A minibinder for a DUF4174 protein, mutation by mutation

The binder covers a surface of helices and loops, with exposed aromatic and other nonpolar side chains among charged and polar ones. It belongs to a DUF4174 domain-containing protein from a Rhodobacterales bacterium. All structures and outcomes here are computational predictions, untested by any assay.

Target sequence: MLNILLITLILFGSSYDQSYGFEKKMNKIDLETYKWTKRLLVINLKSKDKEKLSYINNWLFANKCKIEDRNINIVFFKDFKNKKYKEPPFLKDFGFWLIGYDGEVKSFSLEEKFVNKIFYLIDQMPIRQQEMLMYKKKC

Starting binder, 74 residues: MTREERELLREIERIFKRKRIKQTRPLTRRDLRKILRQIEKDGGKVSEERLIRFVFAAAAGALPDKNGRKPPAA

Backbone model:
């Protein structure tokens, strides 16, 4: 019967002094499940920034094959500002992050044009060069 | 090689043959030990996709050694 009462009292709007169950759920921006499975492009944008949102949507649509070929998963946040839980530690403000297979930030930018550079950045990585030698081309 | 290393190698070869993944070089015993260490960090279980990535990382010299030292290549 451990923590049943704490689980039922989960409050989403209070991410800092809550019970054990609440803390676990508020810390569940858990990118660890992607380590050694997917590369990540993590994006945090203002929901009101229609230009950046449109730019990214158009880019996603236009580059679907290149994204799949490089085994990239897009993790998209709008207006994320929960700094108290610090998970993931790099996601403190708005921006664009390329995350490698090891879960580390490989590159960061405040600008949406960053997405045009990620294929080149990935292709310079030795593990990507092994992938290209060992896998058949998807596109 | 230990029993675990031989069994891991056999499983990798089975997966790569079935998925038609081309190996650029034979896996060394050192590669296998690095891969086993990553599997142990995962709790002793590994998905097929993650195991394939560990093999790619080992071939690229991107897995940390025994002391946790990580090459910059990942």
């Amino acid at each position: 019967m451990l923590n049943i009462l704490l689980i039922t009292l989960i409050l989403f709007g209070s991410s800092y002094d809550q019970s054990y169950g609440f803390e676990k759920k508020m810390n569940k921006i858990d990118l660890e499940t992607y380590k050694w499975t997917k590369r990540l492009l993590v994006i945090n944008l203002k929901s009101k920034d229609k230009e950046k949102l449109s730019y990214i949507n158009n880019w996603l649509f236009a580059n679907k094959c290149k994204i799949e070929d490089r085994n990239i998963n897009i993790v998209f946040f709008k207006d994320f500002k929960n700094k108290k839980y610090k998970e993931p530690p790099f996601l403190k403000d708005f921006g664009f992050w390329l995350i490698g297979y090891d879960g580390e930030v490989k590159s960061f930018s405040l600008e949406e044009k960053f997405v045009n550079k990620i294929f080149y950045l990935i292709d310079q990585m030795p593990i990507r060069q092994q992938e290209m030698l060992m896998y058949k081309k998807k596109c | 090689m230990t029993r675990e290393e031989r069994e891991l190698l056999r499983e990798i070869e089975r997966i790569f043959k079935r998925k038609r993944i081309k190996q650029t070089r034979p896996l060394t015993r050192r590669d296998l030990r690095k891969i086993l260490r990553q599997i142990e960090k995962d709790g002793g279980k590994v998905s097929e996709e993650r195991l394939i990535r560990f093999v790619f990382a080992a071939a690229a010299g991107a897995l940390p050694d025994k002391n946790g030292r990580k090459p910059p290549a990942a």

At the start, the binder's third helix lies across target Trp36, Tyr101 and the stretch from Pro126 to Tyr135, while a binder loop meets target Met134. Each round mutates the working design, meaning the best binder so far, and is compared with it.

1. Q: Tighter or looser binding after Thr24Phe and Arg53Trp?
A: Much looser, by prediction. Loop residue Thr24 hydrogen-bonds to target Gln130, and Arg53, in the third helix, to target Tyr101. With two bulky rings in their place, the binder finds no reliable docked position. Crowding and lost hydrogen bonds are plausible causes, but neither mutation can be singled out.

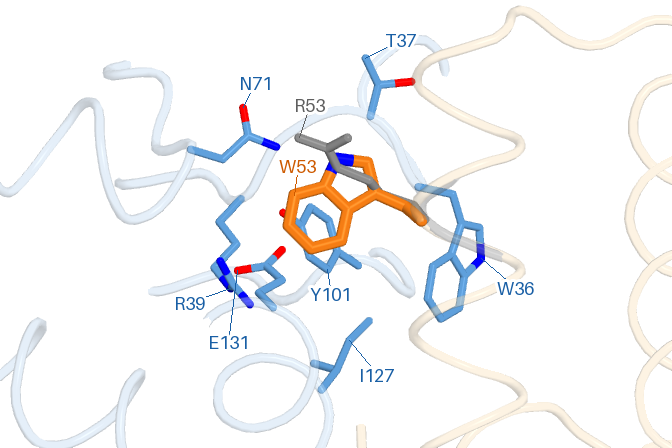
Arg53Trp overlaid on the earlier pose near target Trp36 and Tyr101, with the old side chain gray, the new one orange and target residues blue. Dashes in these pictures mark polar contacts in a single prediction; the description keeps to bonds found in a majority of the models.

2. Q: Is Lys70Met worth making?
A: Not for binding; no change is expected. This loop residue trades a salt bridge to target Glu104 for contact with target Asp102, suggesting that the bridge is dispensable.

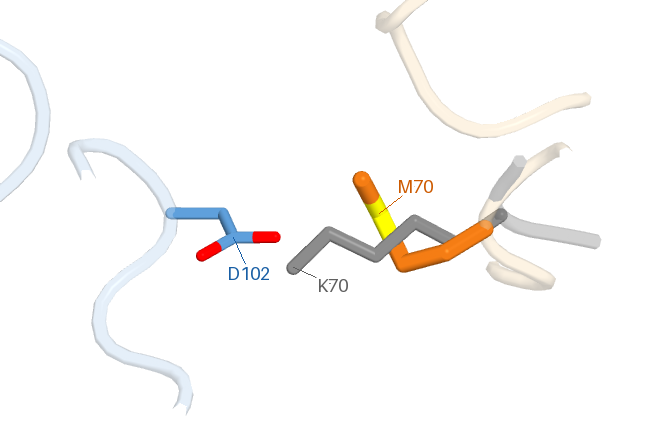
Lys70Met beside target Asp102.

3. Q: Keep, cut or indifferent on Ala74Phe?
A: Indifferent; predicted binding is flat. The binder's last residue touches target Lys106 instead of Asp102, and binder Thr24 loses its hydrogen bond. The added ring brings no net benefit.

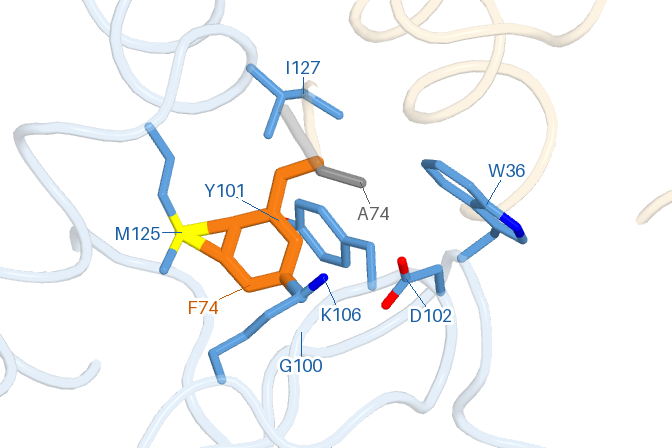
Ala74Phe near target Asp102 and Lys106.

4. Q: Where does Phe54His with Lys70Arg land relative to the working design?
A: Below it in predicted binding. His54, in the third helix, still rests against target Trp36, and Arg70 forms salt bridges with both target Asp102 and Glu104. Histidine may be too polar a partner for the tryptophan, though the two mutations are not separated.

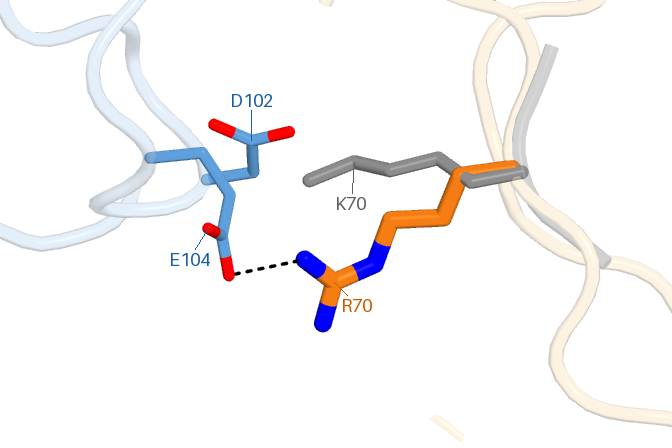
Lys70Arg with target Asp102 and Glu104.

5. Q: Does Lys70Asn tighten or loosen binding?
A: Neither, really, in the model. Asparagine gives up the bridge to target Glu104 and makes no lasting contact. As with methionine, losing the charge seems harmless, perhaps because water competes for exposed charges.

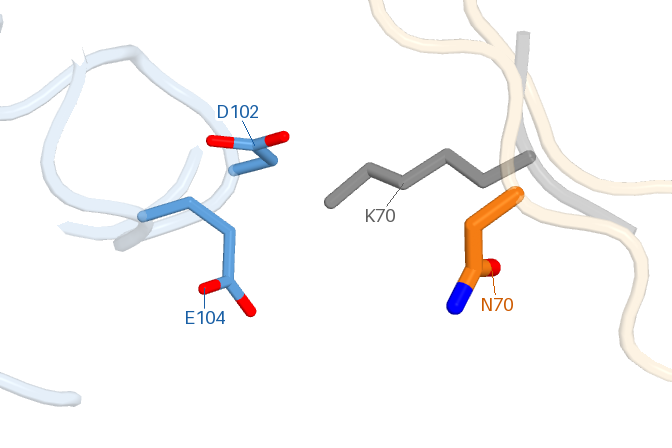
Lys70Asn near target Asp102 and Glu104.

6. Q: Is Val46Met worth a try?
A: Probably, yes. A gain in binding is predicted, and Met46 joins the working design. Valine in this loop has no stable target contact, and methionine only grazes target Ile10. Binder Arg53 gains a salt bridge to target Glu131, while binder Arg50 and Leu63 lose contacts with target Thr33 and Trp36, respectively. These shifts offer no clear explanation.

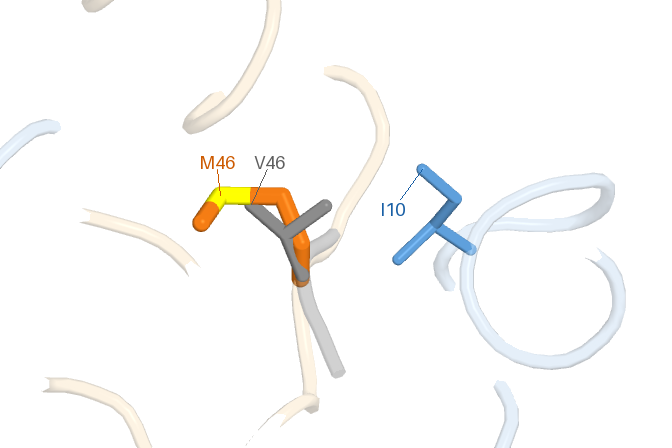
Val46Met near target Ile10.

7. Q: What is the call on Arg50Glu?
A: Cut; predicted binding worsens sharply. Arg50, in the third helix, hydrogen-bonds to the backbone of target Lys35. Glutamate lies against target Trp36 instead, and binder Arg53 loses its salt bridge. A negative charge probably suits this spot poorly, since it would repel backbone carbonyl oxygens.

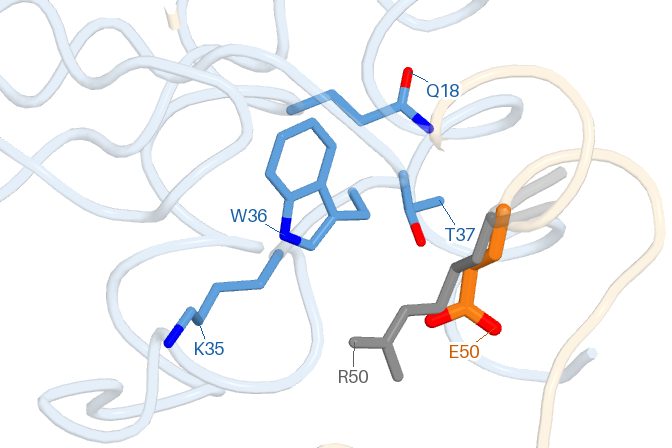
Arg50Glu beside target Lys35, Trp36 and Thr37.

8. Q: Where does the Thr24Lys variant land?
A: Far below the working design, by prediction. Threonine hydrogen-bonds to target Gln130 and nestles against Leu133 and Met134; lysine keeps only Leu133. The bond alone disappears in round 3 without net harm, so a compact shape may matter more.

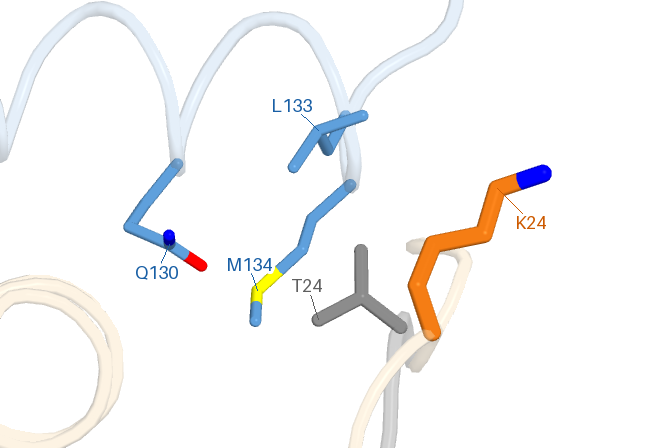
Thr24Lys with target Gln130, Leu133 and Met134.

9. Q: Tighter or looser with Ile39Val and Ala60Asp?
A: Predicted binding is far looser. Ile39, in the second helix, has no regular target contact, whereas Ala60, in the third, sits against target Pro126 and Ile127. The variant has no dependable modelled pose. Burying a charge against nonpolar residues is the likelier cause, although Val39 could disturb the binder's fold.

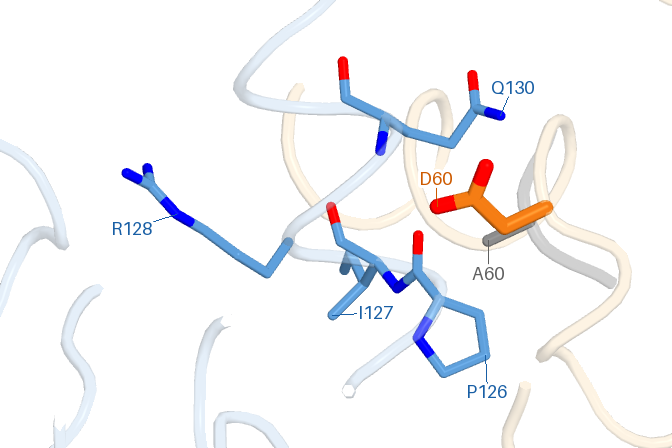
Ala60Asp overlaid on the earlier pose near target Pro126 and Ile127.

10. Q: Are Asp42Tyr and Ser47Asn worth making together?
A: Probably, yes. Binding is expected to improve, and both enter the working design. Neither original residue holds a target contact. Now Tyr42, in the second helix, meets target Trp36, and loop residue Asn47 brushes target Thr37. Binder Arg50 adds hydrogen bonds to the backbone of target Glu32 and Thr33, while binder Arg53 loses its polar links to target Tyr101 and Glu131. Extra aromatic packing may help, but the credit belongs to the pair.

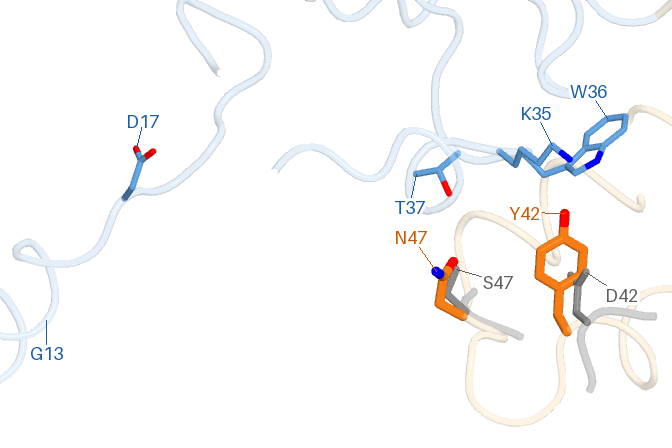
Asp42Tyr and Ser47Asn near target Lys35, Trp36 and Thr37.

11. Q: Keep, cut or indifferent on Phe56Lys?
A: Cut; modelled binding falls steeply. Phe56, in the third helix, fits among target Ile127, Glu131, Met134 and Tyr135. With lysine, no trustworthy pose emerges. Despite the glutamate, this largely nonpolar site seems to reject a positive charge.

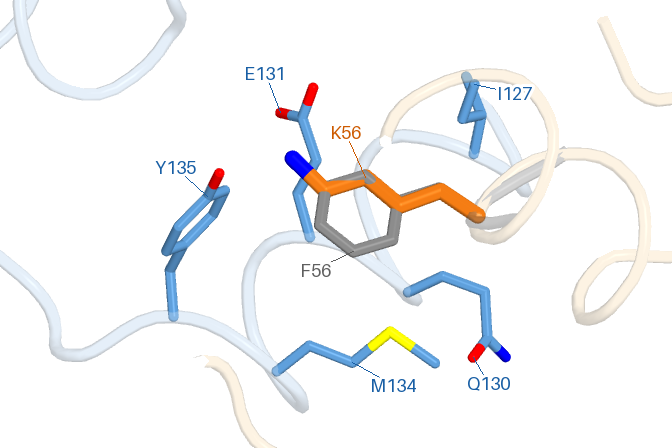
Phe56Lys overlaid on the earlier pose among target Ile127, Glu131, Met134 and Tyr135.

12. Q: Where does Phe56Met land against the working design?
A: Above it in predicted binding, so Met56 is carried forward. It keeps target Ile127, Glu131 and Met134, and exchanges Tyr135 for Gln130. Binder Phe16 now reaches target Met134, and binder Ala60 reaches target Gln130. Methionine is flexible like lysine but uncharged, which may let the surfaces settle together better than a rigid ring allows.

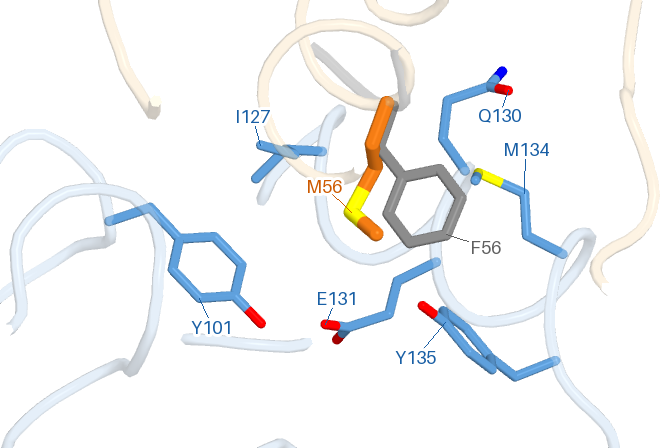
Phe56Met among target Ile127, Gln130, Glu131 and Met134.

13. Q: Tighter or looser after Lys22Asn?
A: Neither, according to the prediction. Both residues touch target Met134 and form a backbone-to-backbone hydrogen bond with it. That bond needs no particular side chain, which probably explains this loop position's tolerance.

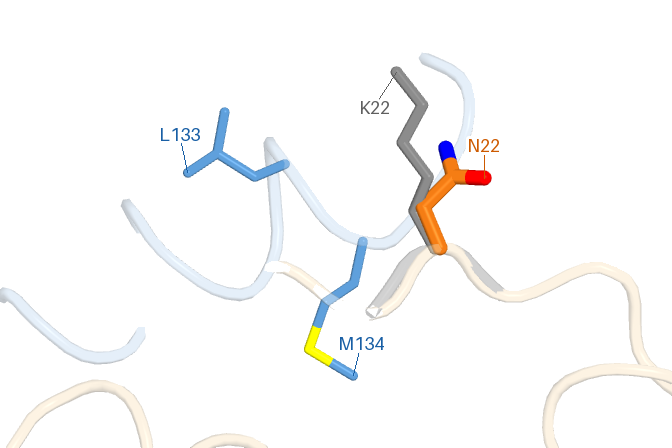
Lys22Asn beside target Leu133 and Met134.

14. Q: Is Asn47Leu with Arg53Tyr worth it?
A: Probably not; binding is predicted to fall. Position 47 shifts its light touch from target Thr37 to Ser14. Tyr53 keeps arginine's contacts with target Trp36 and Tyr101, adds Thr37 and hydrogen-bonds to Asn71. The richer contacts do not explain the decline, and either mutation could be responsible.

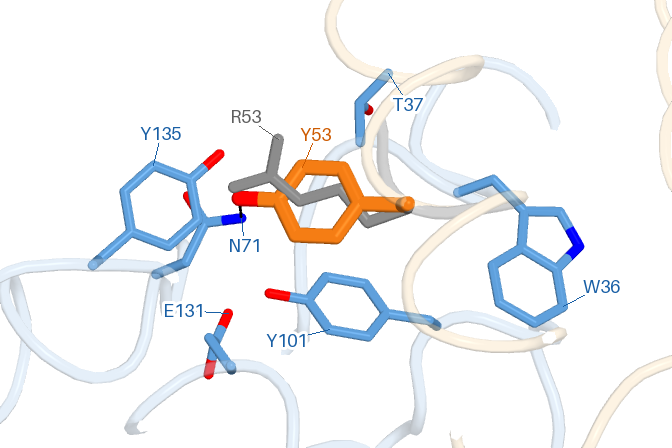
Arg53Tyr near target Trp36, Thr37, Asn71 and Tyr101.

15. Q: And the call on Ala57Ser?
A: Cut; a large loss of binding is predicted. Both residues face target Trp36 from the third helix. Serine may bury a hydroxyl without a hydrogen-bond partner, and it also favors helices less than alanine does.

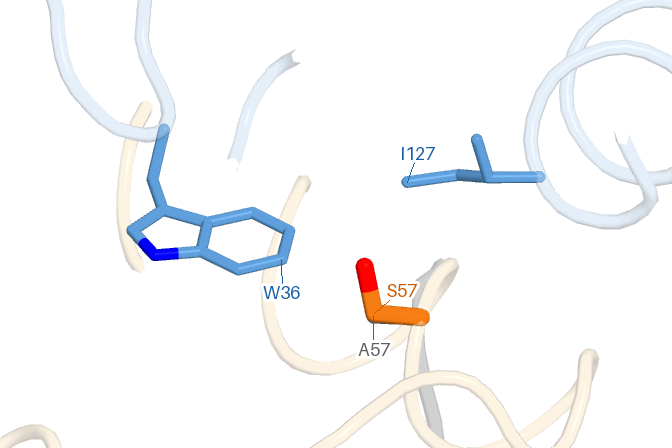
Ala57Ser with target Trp36 and Ile127.

16. Q: Where does Arg20Trp with Arg50Met land?
A: On par in predicted binding, so neither is adopted. Loop position 20 goes from no settled contact to skimming target Met134. Met50 stays against target Trp36 but loses arginine's hydrogen bonds to the target backbone. New contacts, including binder Glu4 and Leu36 on target Leu2, may compensate. Still, the result suggests that Glu50's trouble lies more in its charge than in lost bonds.

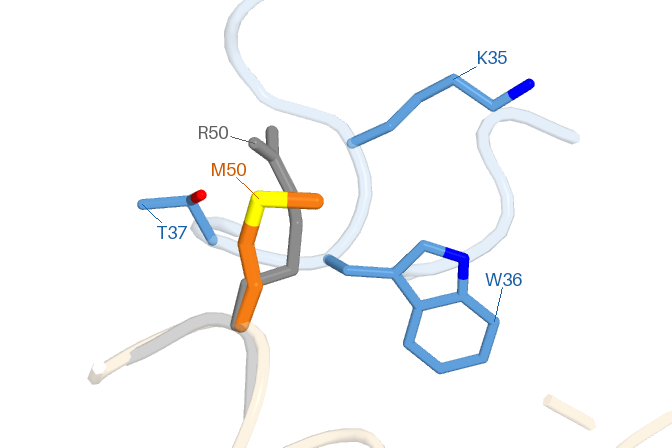
Arg50Met beside target Lys35, Trp36 and Thr37.

17. Q: Tighter or looser after Ala60Asn?
A: Much looser, the model predicts. Alanine touches target Pro126, Ile127 and Gln130; asparagine keeps only Pro126, and binder Ala59 also loses target Gln130. Consistent with round 9, this site appears too snug for a larger polar group, even an uncharged one.

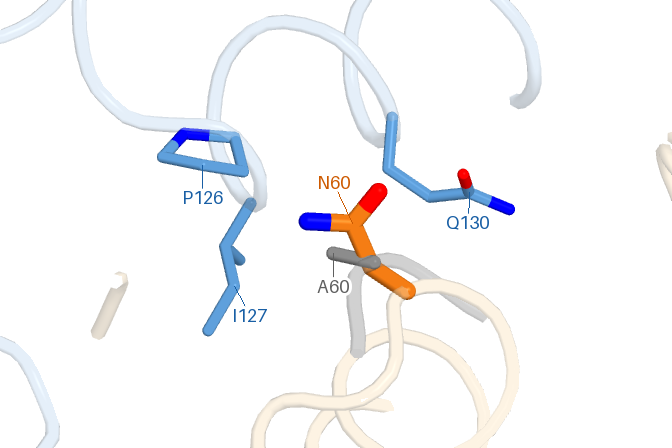
Ala60Asn with target Pro126, Ile127 and Gln130.

The best design is the one from round 12, carrying Asp42Tyr, Val46Met, Ser47Asn and Phe56Met. It is predicted to bind far better than the starting binder, and its interface is modelled with confidence.

Final binder: MTREERELLREIERIFKRKRIKQTRPLTRRDLRKILRQIEKYGGKMNEERLIRFVMAAAAGALPDKNGRKPPAA

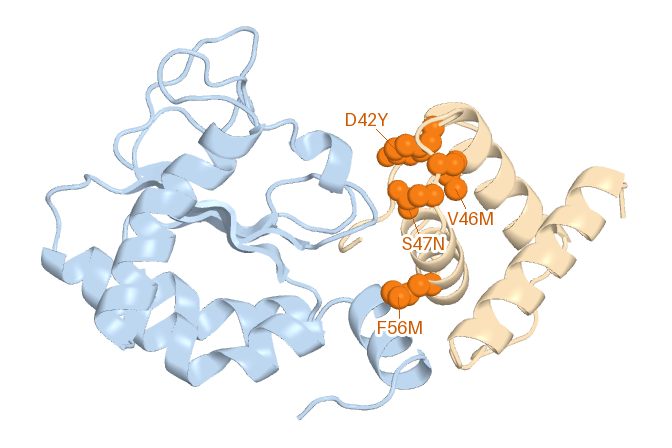
The whole final complex, with the target pale blue, the binder pale orange and the side chains that differ from the start as orange spheres.

So what does this target want? The predictions favor close, mostly nonpolar packing on two patches. Around target Trp36, they favor binder Ala57 and, less certainly, aromatic Phe54 and Tyr42, the latter tested only alongside Asn47. Arginine suits position 50, where methionine may also serve. Arg53 is worth retaining, though aromatic replacements are tested only in pairs.

Along target Pro126 to Tyr135, the predictions favor flexible, nonpolar Met56, tiny Ala60 and compact Thr24, with binder residue 22 supplying a backbone hydrogen bond. Outside these patches, Met46 is favored for unclear reasons, while positions 70 and 74 appear to contribute little.

The predictions argue against lysine at binder positions 24 and 56, glutamate at 50, and polar replacements for the alanines at 57 and 60. Extra contacts alone are a poor guide to modelled binding.